Designing a minibinder for a DUF968 domain

The target is a DUF968 domain-containing protein from Enterobacteriaceae, possibly just one domain of it. Its site combines a helical face, both aromatic and acidic, with neighbouring loops. The binder has 64 residues.

Target sequence: KTVVSIAVDPESPESFMRRPKRCRWVNEKYTRWVKTQPCACCGKPADDPHHLIGHGQGGMGTKSHDIFTLPLCREHHNELHADPLAFEKKYGSQIELIFRFLDHAFATGVLG

Starting binder: QEFNFEKYEIPEDYSEEEKIEIRFFFRFAKKYPEKFKSPKMKKIRKEMGYDFEKDFPEFWKLLQ

Folding the sequences together gives this model.
């Protein structure tokens, strides 16, 4: 059903919702901690946490999950946003940087 | 302990955004299997809407 029925079929959730509902993971305590960590590119003090962009994540007015964040200094944060492909060619993919950062977060006990 | 996450087919009813997130976790699990299996990461995945043991049993089996 569509128009009037923009009505979902409420009596059969399995007939149109077969999988778990996706939810953006938000954890301000985690991202506040991320902000205290050294820049993943150069080790200088980080600025606001960088949320993963591209790779099917993020967009105008939409942020990826807080678990997909990196500490970046203002310079590298701006560099990544200006040209994500060039950044990733130079420093490694955002995904690989996040993997190393998550490993660190486990080692410190923040996620462990 | 190695698994080939690229051979695992993600059901067609997942969105592209979801498939990318699922592939992220497959790759994370290959590199850090014990961290992926940790209670904290399991809770985070469930809060994102995913239950890998239930929803991707062949992946889970290969991860063990």
């Amino acid at each position: 059903k569509t128009v009037v029925s923009i009505a979902v079929d409420p009596e059969s959730p399995e007939s149109f919702m077969r999988r778990p509902k996706r939810c953006r993971w938000v954890n301000e305590k985690y991202t506040r901690w991320v902000k205290t960590q050294p820049c993943a590119c150069c080790g200088k003090p980080a600025d606001d946490p960088h949320h993963l962009i591209g790779h099917g994540q993020g967009g105008m007015g939409t942020k990826s999950h807080d678990i997909f964040t990196l500490p970046l200094c203002r310079e590298h944060h701006n560099e990544l946003h200006a040209d994500p492909l060039a950044f990733e060619k130079k420093y490694g993919s955002q995904i690989e940087l996040i993997f190393r950062f998550l490993d660190h977060a486990f080692a410190t006990g923040v996620l462990g | 302990q190695e698994f080939n996450f690229e051979k695992y087919e993600i059901p067609e009813d997942y969105s592209e955004e979801e498939k990318i997130e699922i592939r992220f976790f497959f790759r994370f699990a290959k590199k850090y299997p014990e961290k992926f299996k940790s209670p904290k990461m399991k809770k985070i995945r469930k809060e994102m809407g995913y239950d890998f043991e239930k929803d991707f049993p062949e992946f889970w089996k290969l991860l063990q």

All structures and binding outcomes here are computed, not measured. Each candidate is compared with the parent sequence, the best design so far, which changes only when a candidate improves on it.

The first candidate has threonine in place of Met48, and its predicted consequence for complex formation is a loss. In the binder's third helix, methionine touches the target's Trp25, His65 and Phe68. Threonine, probably too short, loses Phe68 and a backbone hydrogen bond to the target's Cys23, and the binder shifts.

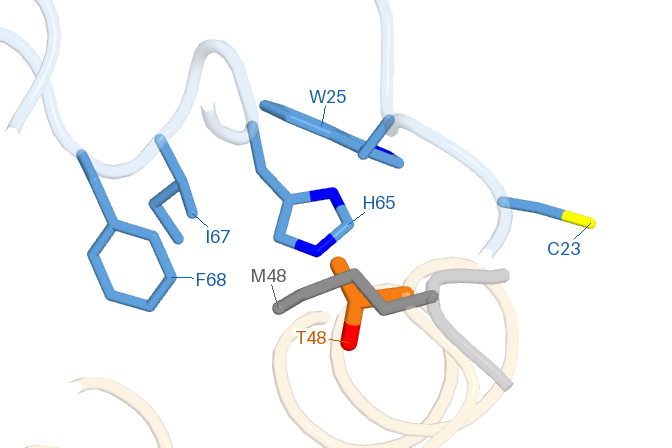
Threonine (orange) in place of Met48 (gray), with the target's Trp25, His65 and Phe68 (blue). These views use one predicted model apiece and draw its polar contacts as dashes; the text counts only contacts that most of the models share.

From what the model says, methionine in place of Phe28 with arginine in place of Glu47 likely enhances binding. In the first helix, position 28 trades the target's Phe99 and Leu102 for Phe106. In the third, arginine keeps contact with the target's Trp25 and hydrogen bonds to the backbone of Cys23 and Arg24. Either could help, and both enter the parent sequence.

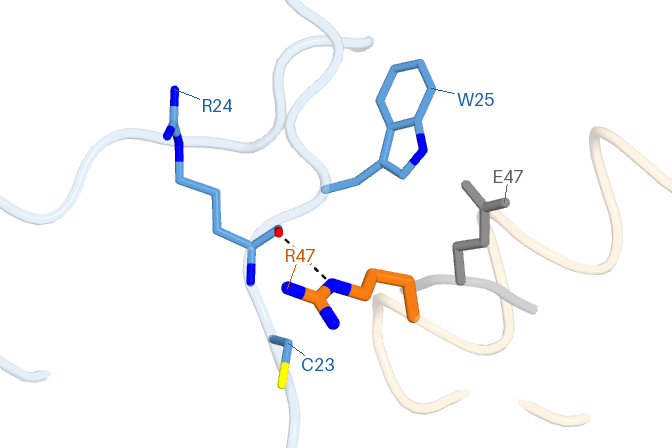
Arginine in place of Glu47, with the target's Cys23, Arg24 and Trp25.

Glutamine in place of Glu17, phenylalanine in place of Glu21 and tryptophan in place of Ile44 may render the binder less potent, by prediction. Both first-helix glutamates lose salt bridges to the target's Arg22, and the binder moves. The new rings reach the target's Ile67, but apparently cannot compensate.

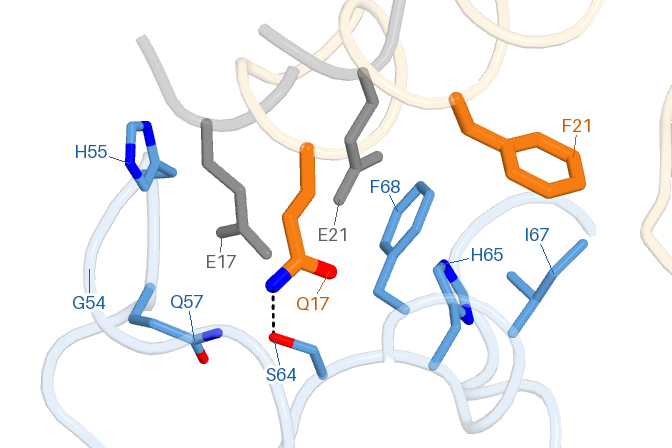
Glutamine in place of Glu17 and phenylalanine in place of Glu21, near the target's Ser64, Ile67 and Phe68.

Glutamate in place of Asp55 brings a predicted gain. This loop aspartate has no lasting target contact, whereas glutamate forms a salt bridge with the target's Arg19, presumably because it is one carbon longer. The mutation is kept.

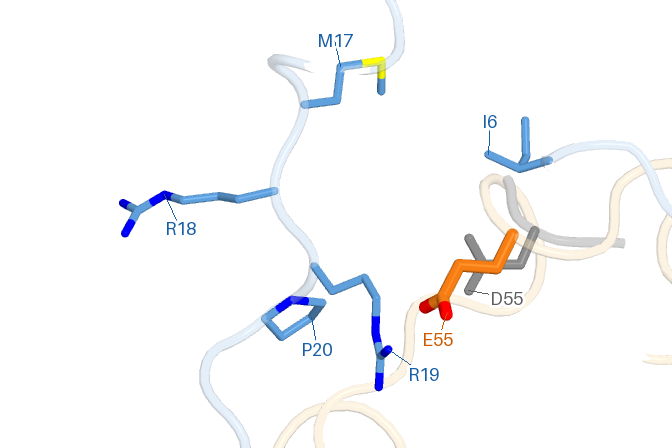
Glutamate in place of Asp55, near the target's Arg19 and Pro20.

According to the model, aspartate in place of Glu17, methionine in place of Ile20 and methionine in place of Glu55 together likely leave binding about unchanged. Salt bridges to the target's Arg22 and Arg19 go, while aspartate gains a hydrogen bond to its Gly56 backbone. Methionine at 20 keeps isoleucine's partners, the target's His55 and Ile95. Gains and losses may cancel, and the parent sequence stands.

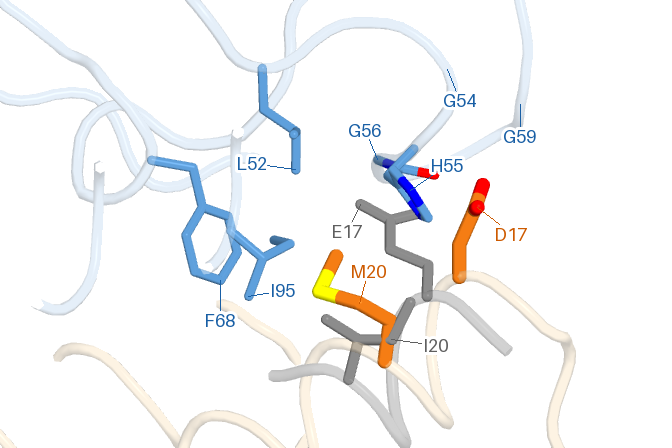
Aspartate in place of Glu17 and methionine in place of Ile20, near the target's His55, Gly56 and Ile95.

Glutamine in place of Lys40 is expected to leave the binder about equally potent. Both third-helix side chains rest on the target's Leu111. Glutamine adds a hydrogen bond to the target's Gly112 backbone, with no clear benefit, and is not adopted here.

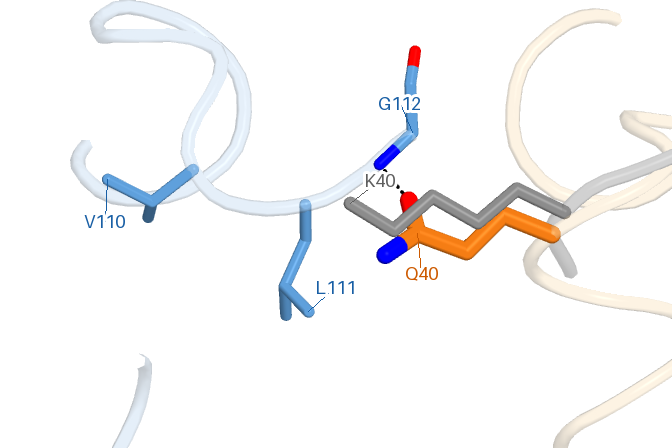
Glutamine in place of Lys40, with the target's Val110, Leu111 and Gly112.

With valine in place of Pro11, the predicted consequence is a large loss. Neither residue holds a steady target contact, so direct contacts do not explain it. Proline may stiffen the loop leading into the binder's first helix.

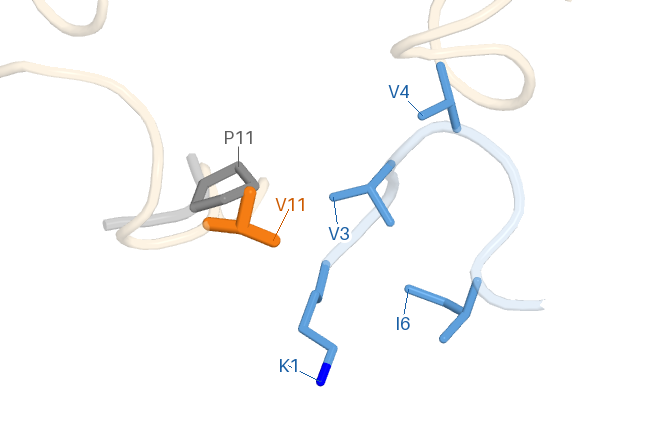
Valine in place of Pro11, with the target's Val3, Val4 and Ile6.

The model says that glutamate in place of Asp13, leucine in place of Phe24 and glutamine in place of Lys40 likely enhance binding. Loop position 13 stays free of steady contact. In the first helix, leucine keeps the target's Phe68 and Phe99, exchanging Ile98 and Leu102 for Ile95, while the binder's Met28 gains Phe99. Glutamine again bonds to the target's Gly112. Since it made little difference alone, a better fit by leucine is plausible, though untested separately. All three are carried forward.

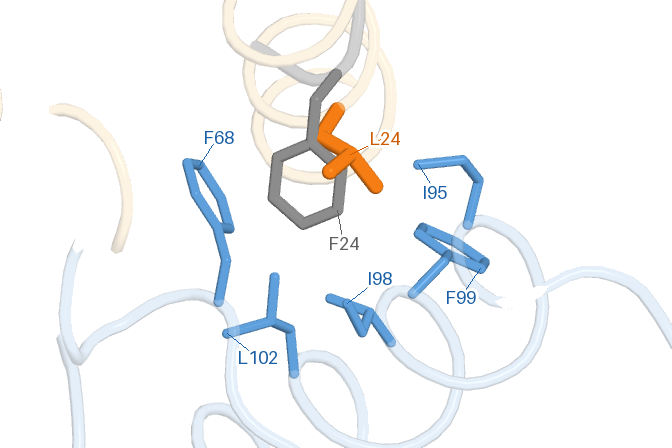
Leucine in place of Phe24, among the target's Phe68, Ile95, Ile98, Phe99 and Leu102.

Proline in place of Lys35 with alanine in place of Ser38 may make the binder far less potent in the model. Lysine, in the second helix, hydrogen bonds to the target's Phe106 backbone, and both it and the loop serine touch the target's Gly112. The replacements lose these interactions, and the binder shifts.

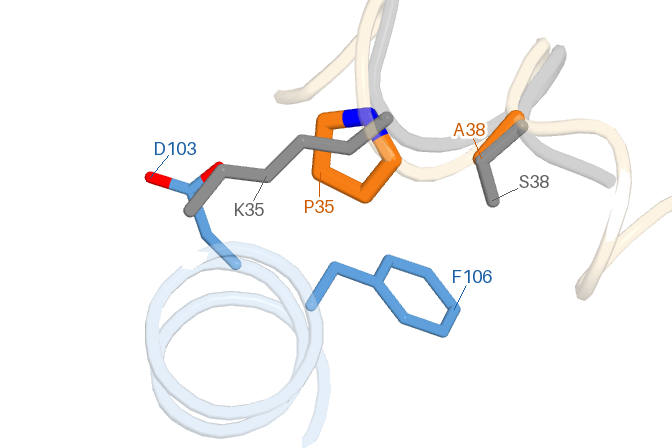
Proline in place of Lys35 and alanine in place of Ser38, near the target's Asp103 and Phe106, with the old binder laid onto the new pose.

Arginine in place of Ile20 with serine in place of Gln40 gives a predicted loss. Arginine leaves the target's His55 and Ile95 for Leu52 and the Ile53 backbone. Serine loses the target's Leu111 and only grazes Gly112. Lost nonpolar contact at either position could be responsible.

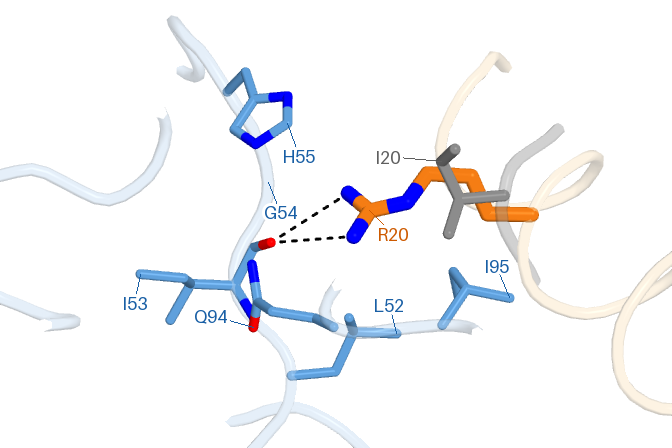
Arginine in place of Ile20, near the target's Leu52, Ile53, His55 and Ile95.

By the model's account, proline in place of Arg27, lysine in place of Tyr32 and methionine in place of Phe36 likely diminish binding greatly. Proline loses a salt bridge to the target's Glu96 and may distort the binder's first helix. The loop lysine turns tyrosine's hydrogen bond to the target's Asp103 into a salt bridge, and methionine, in the second helix, meets the target's Phe106 more fully, but these do not rescue the combination.

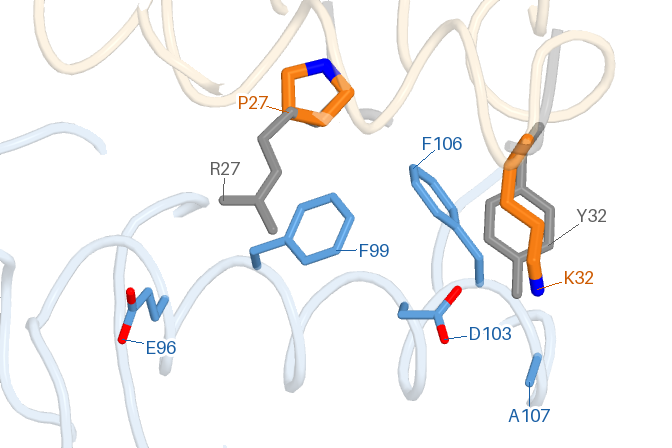
Proline in place of Arg27 and lysine in place of Tyr32, near the target's Glu96, Phe99, Asp103 and Phe106.

Glutamine in place of Arg27 is predicted to render the binder less potent. It still touches the target's Phe99 but, being neutral, cannot form a salt bridge with Glu96. This lone mutation suggests that the bridge matters.

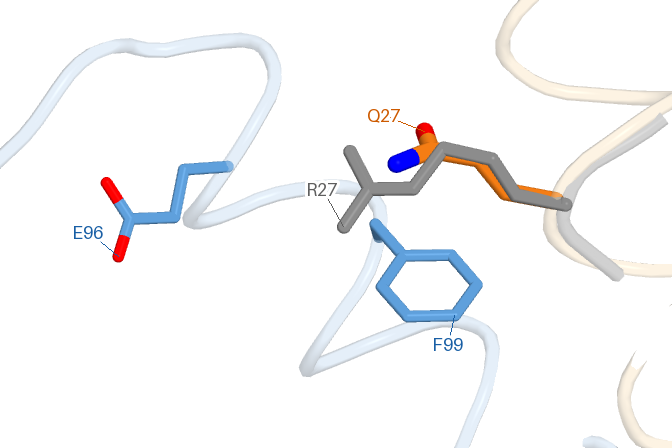
Glutamine in place of Arg27, with the target's Glu96 and Phe99.

For lysine in place of Arg27, lysine in place of Gln40 and valine in place of Met48, the computed consequence is a large loss. Lysine at 27 misses the target's Glu96, so positive charge alone seems insufficient. Position 40 moves its hydrogen bond to the target's Val110 backbone. Valine, like threonine earlier, fails to reach the target's Phe68.

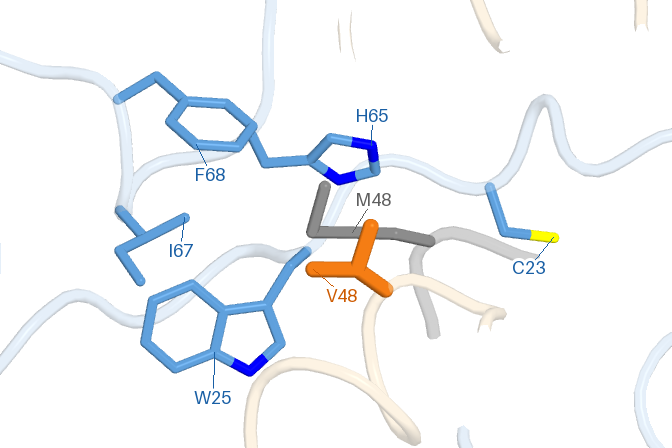
Valine in place of Met48, near the target's Trp25, His65 and Phe68.

From the model's prediction, valine in place of Lys35 likely diminishes binding. Like proline, it touches the target's Asp103 and Phe106 but loses Gly112 and the backbone hydrogen bond, and the binder shifts. Lysine's long, polar side chain may help anchor this edge.

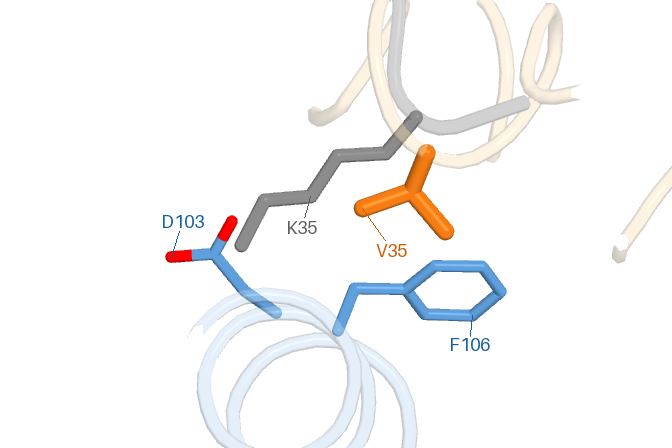
Valine in place of Lys35, near the target's Asp103 and Phe106, with the old binder laid onto the new pose.

Lysine in place of Glu18 with serine in place of Met48 may leave the binder far less potent, as modelled. Reversing the charge in the first helix removes a salt bridge to the target's Arg22. Serine hydrogen bonds to the target's His65, but again a short residue loses Phe68.

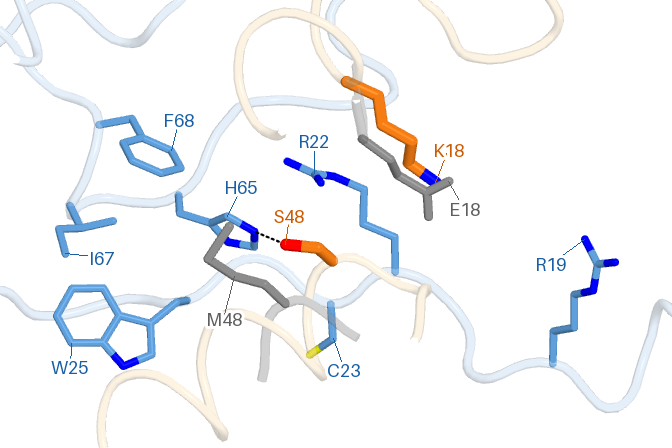
Lysine in place of Glu18 and serine in place of Met48, near the target's Arg22, His65 and Phe68.

Glutamine in place of Leu24 with phenylalanine in place of Arg47 brings a large predicted loss. The model cannot place this binder reliably, so its contacts are unknown. A polar amide may suit leucine's hydrophobic patch poorly, and phenylalanine's side chain cannot donate arginine's hydrogen bonds.

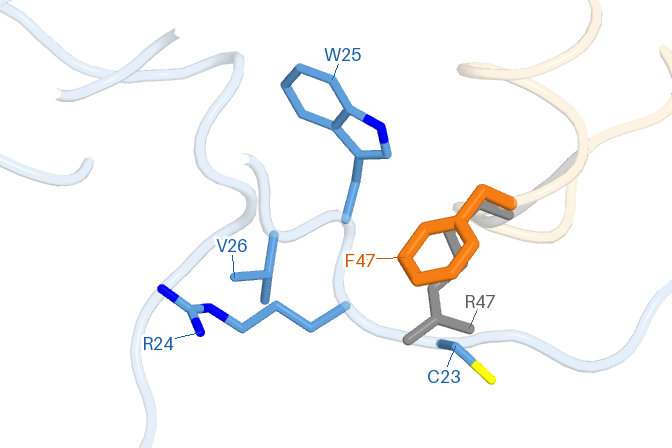
Phenylalanine in place of Arg47, near the target's Cys23, Arg24 and Trp25, with the candidate laid onto the earlier design's pose.

The best design is the eighth candidate, carrying Glu13, Leu24, Met28, Gln40, Arg47 and Glu55. It is predicted to bind far better than the starting binder, with a confidently modelled interface.

Final binder: QEFNFEKYEIPEEYSEEEKIEIRLFFRMAKKYPEKFKSPQMKKIRKRMGYDFEKEFPEFWKLLQ

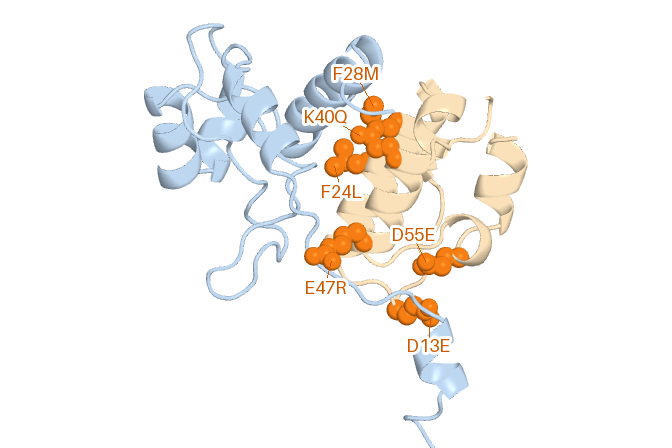
The final complex, with the target pale blue, the binder pale orange and side chains that differ from the start as orange spheres.

The predictions favor a nonpolar centre, with the binder's Ile20, Leu24 and Met28 covering the target's Phe68, Ile95, Phe99 and Phe106, and the long Met48 reaching His65 and Phe68. Around it, they favor binder glutamates at 17, 18 and 21 facing the target's Arg22, and arginine at 27 facing Glu96. Glutamate at 55 is also favored, though its salt bridge does not persist in the final model. At the edges, the binder's Lys35 and Arg47 bond to the target's backbone, and position 40 accepts glutamine or lysine. The predictions argue against shortening binder positions 35 or 48, replacing Pro11 or Arg27 and, less certainly because other mutations came along, reversing the charge at 18 or making 20 or 24 polar.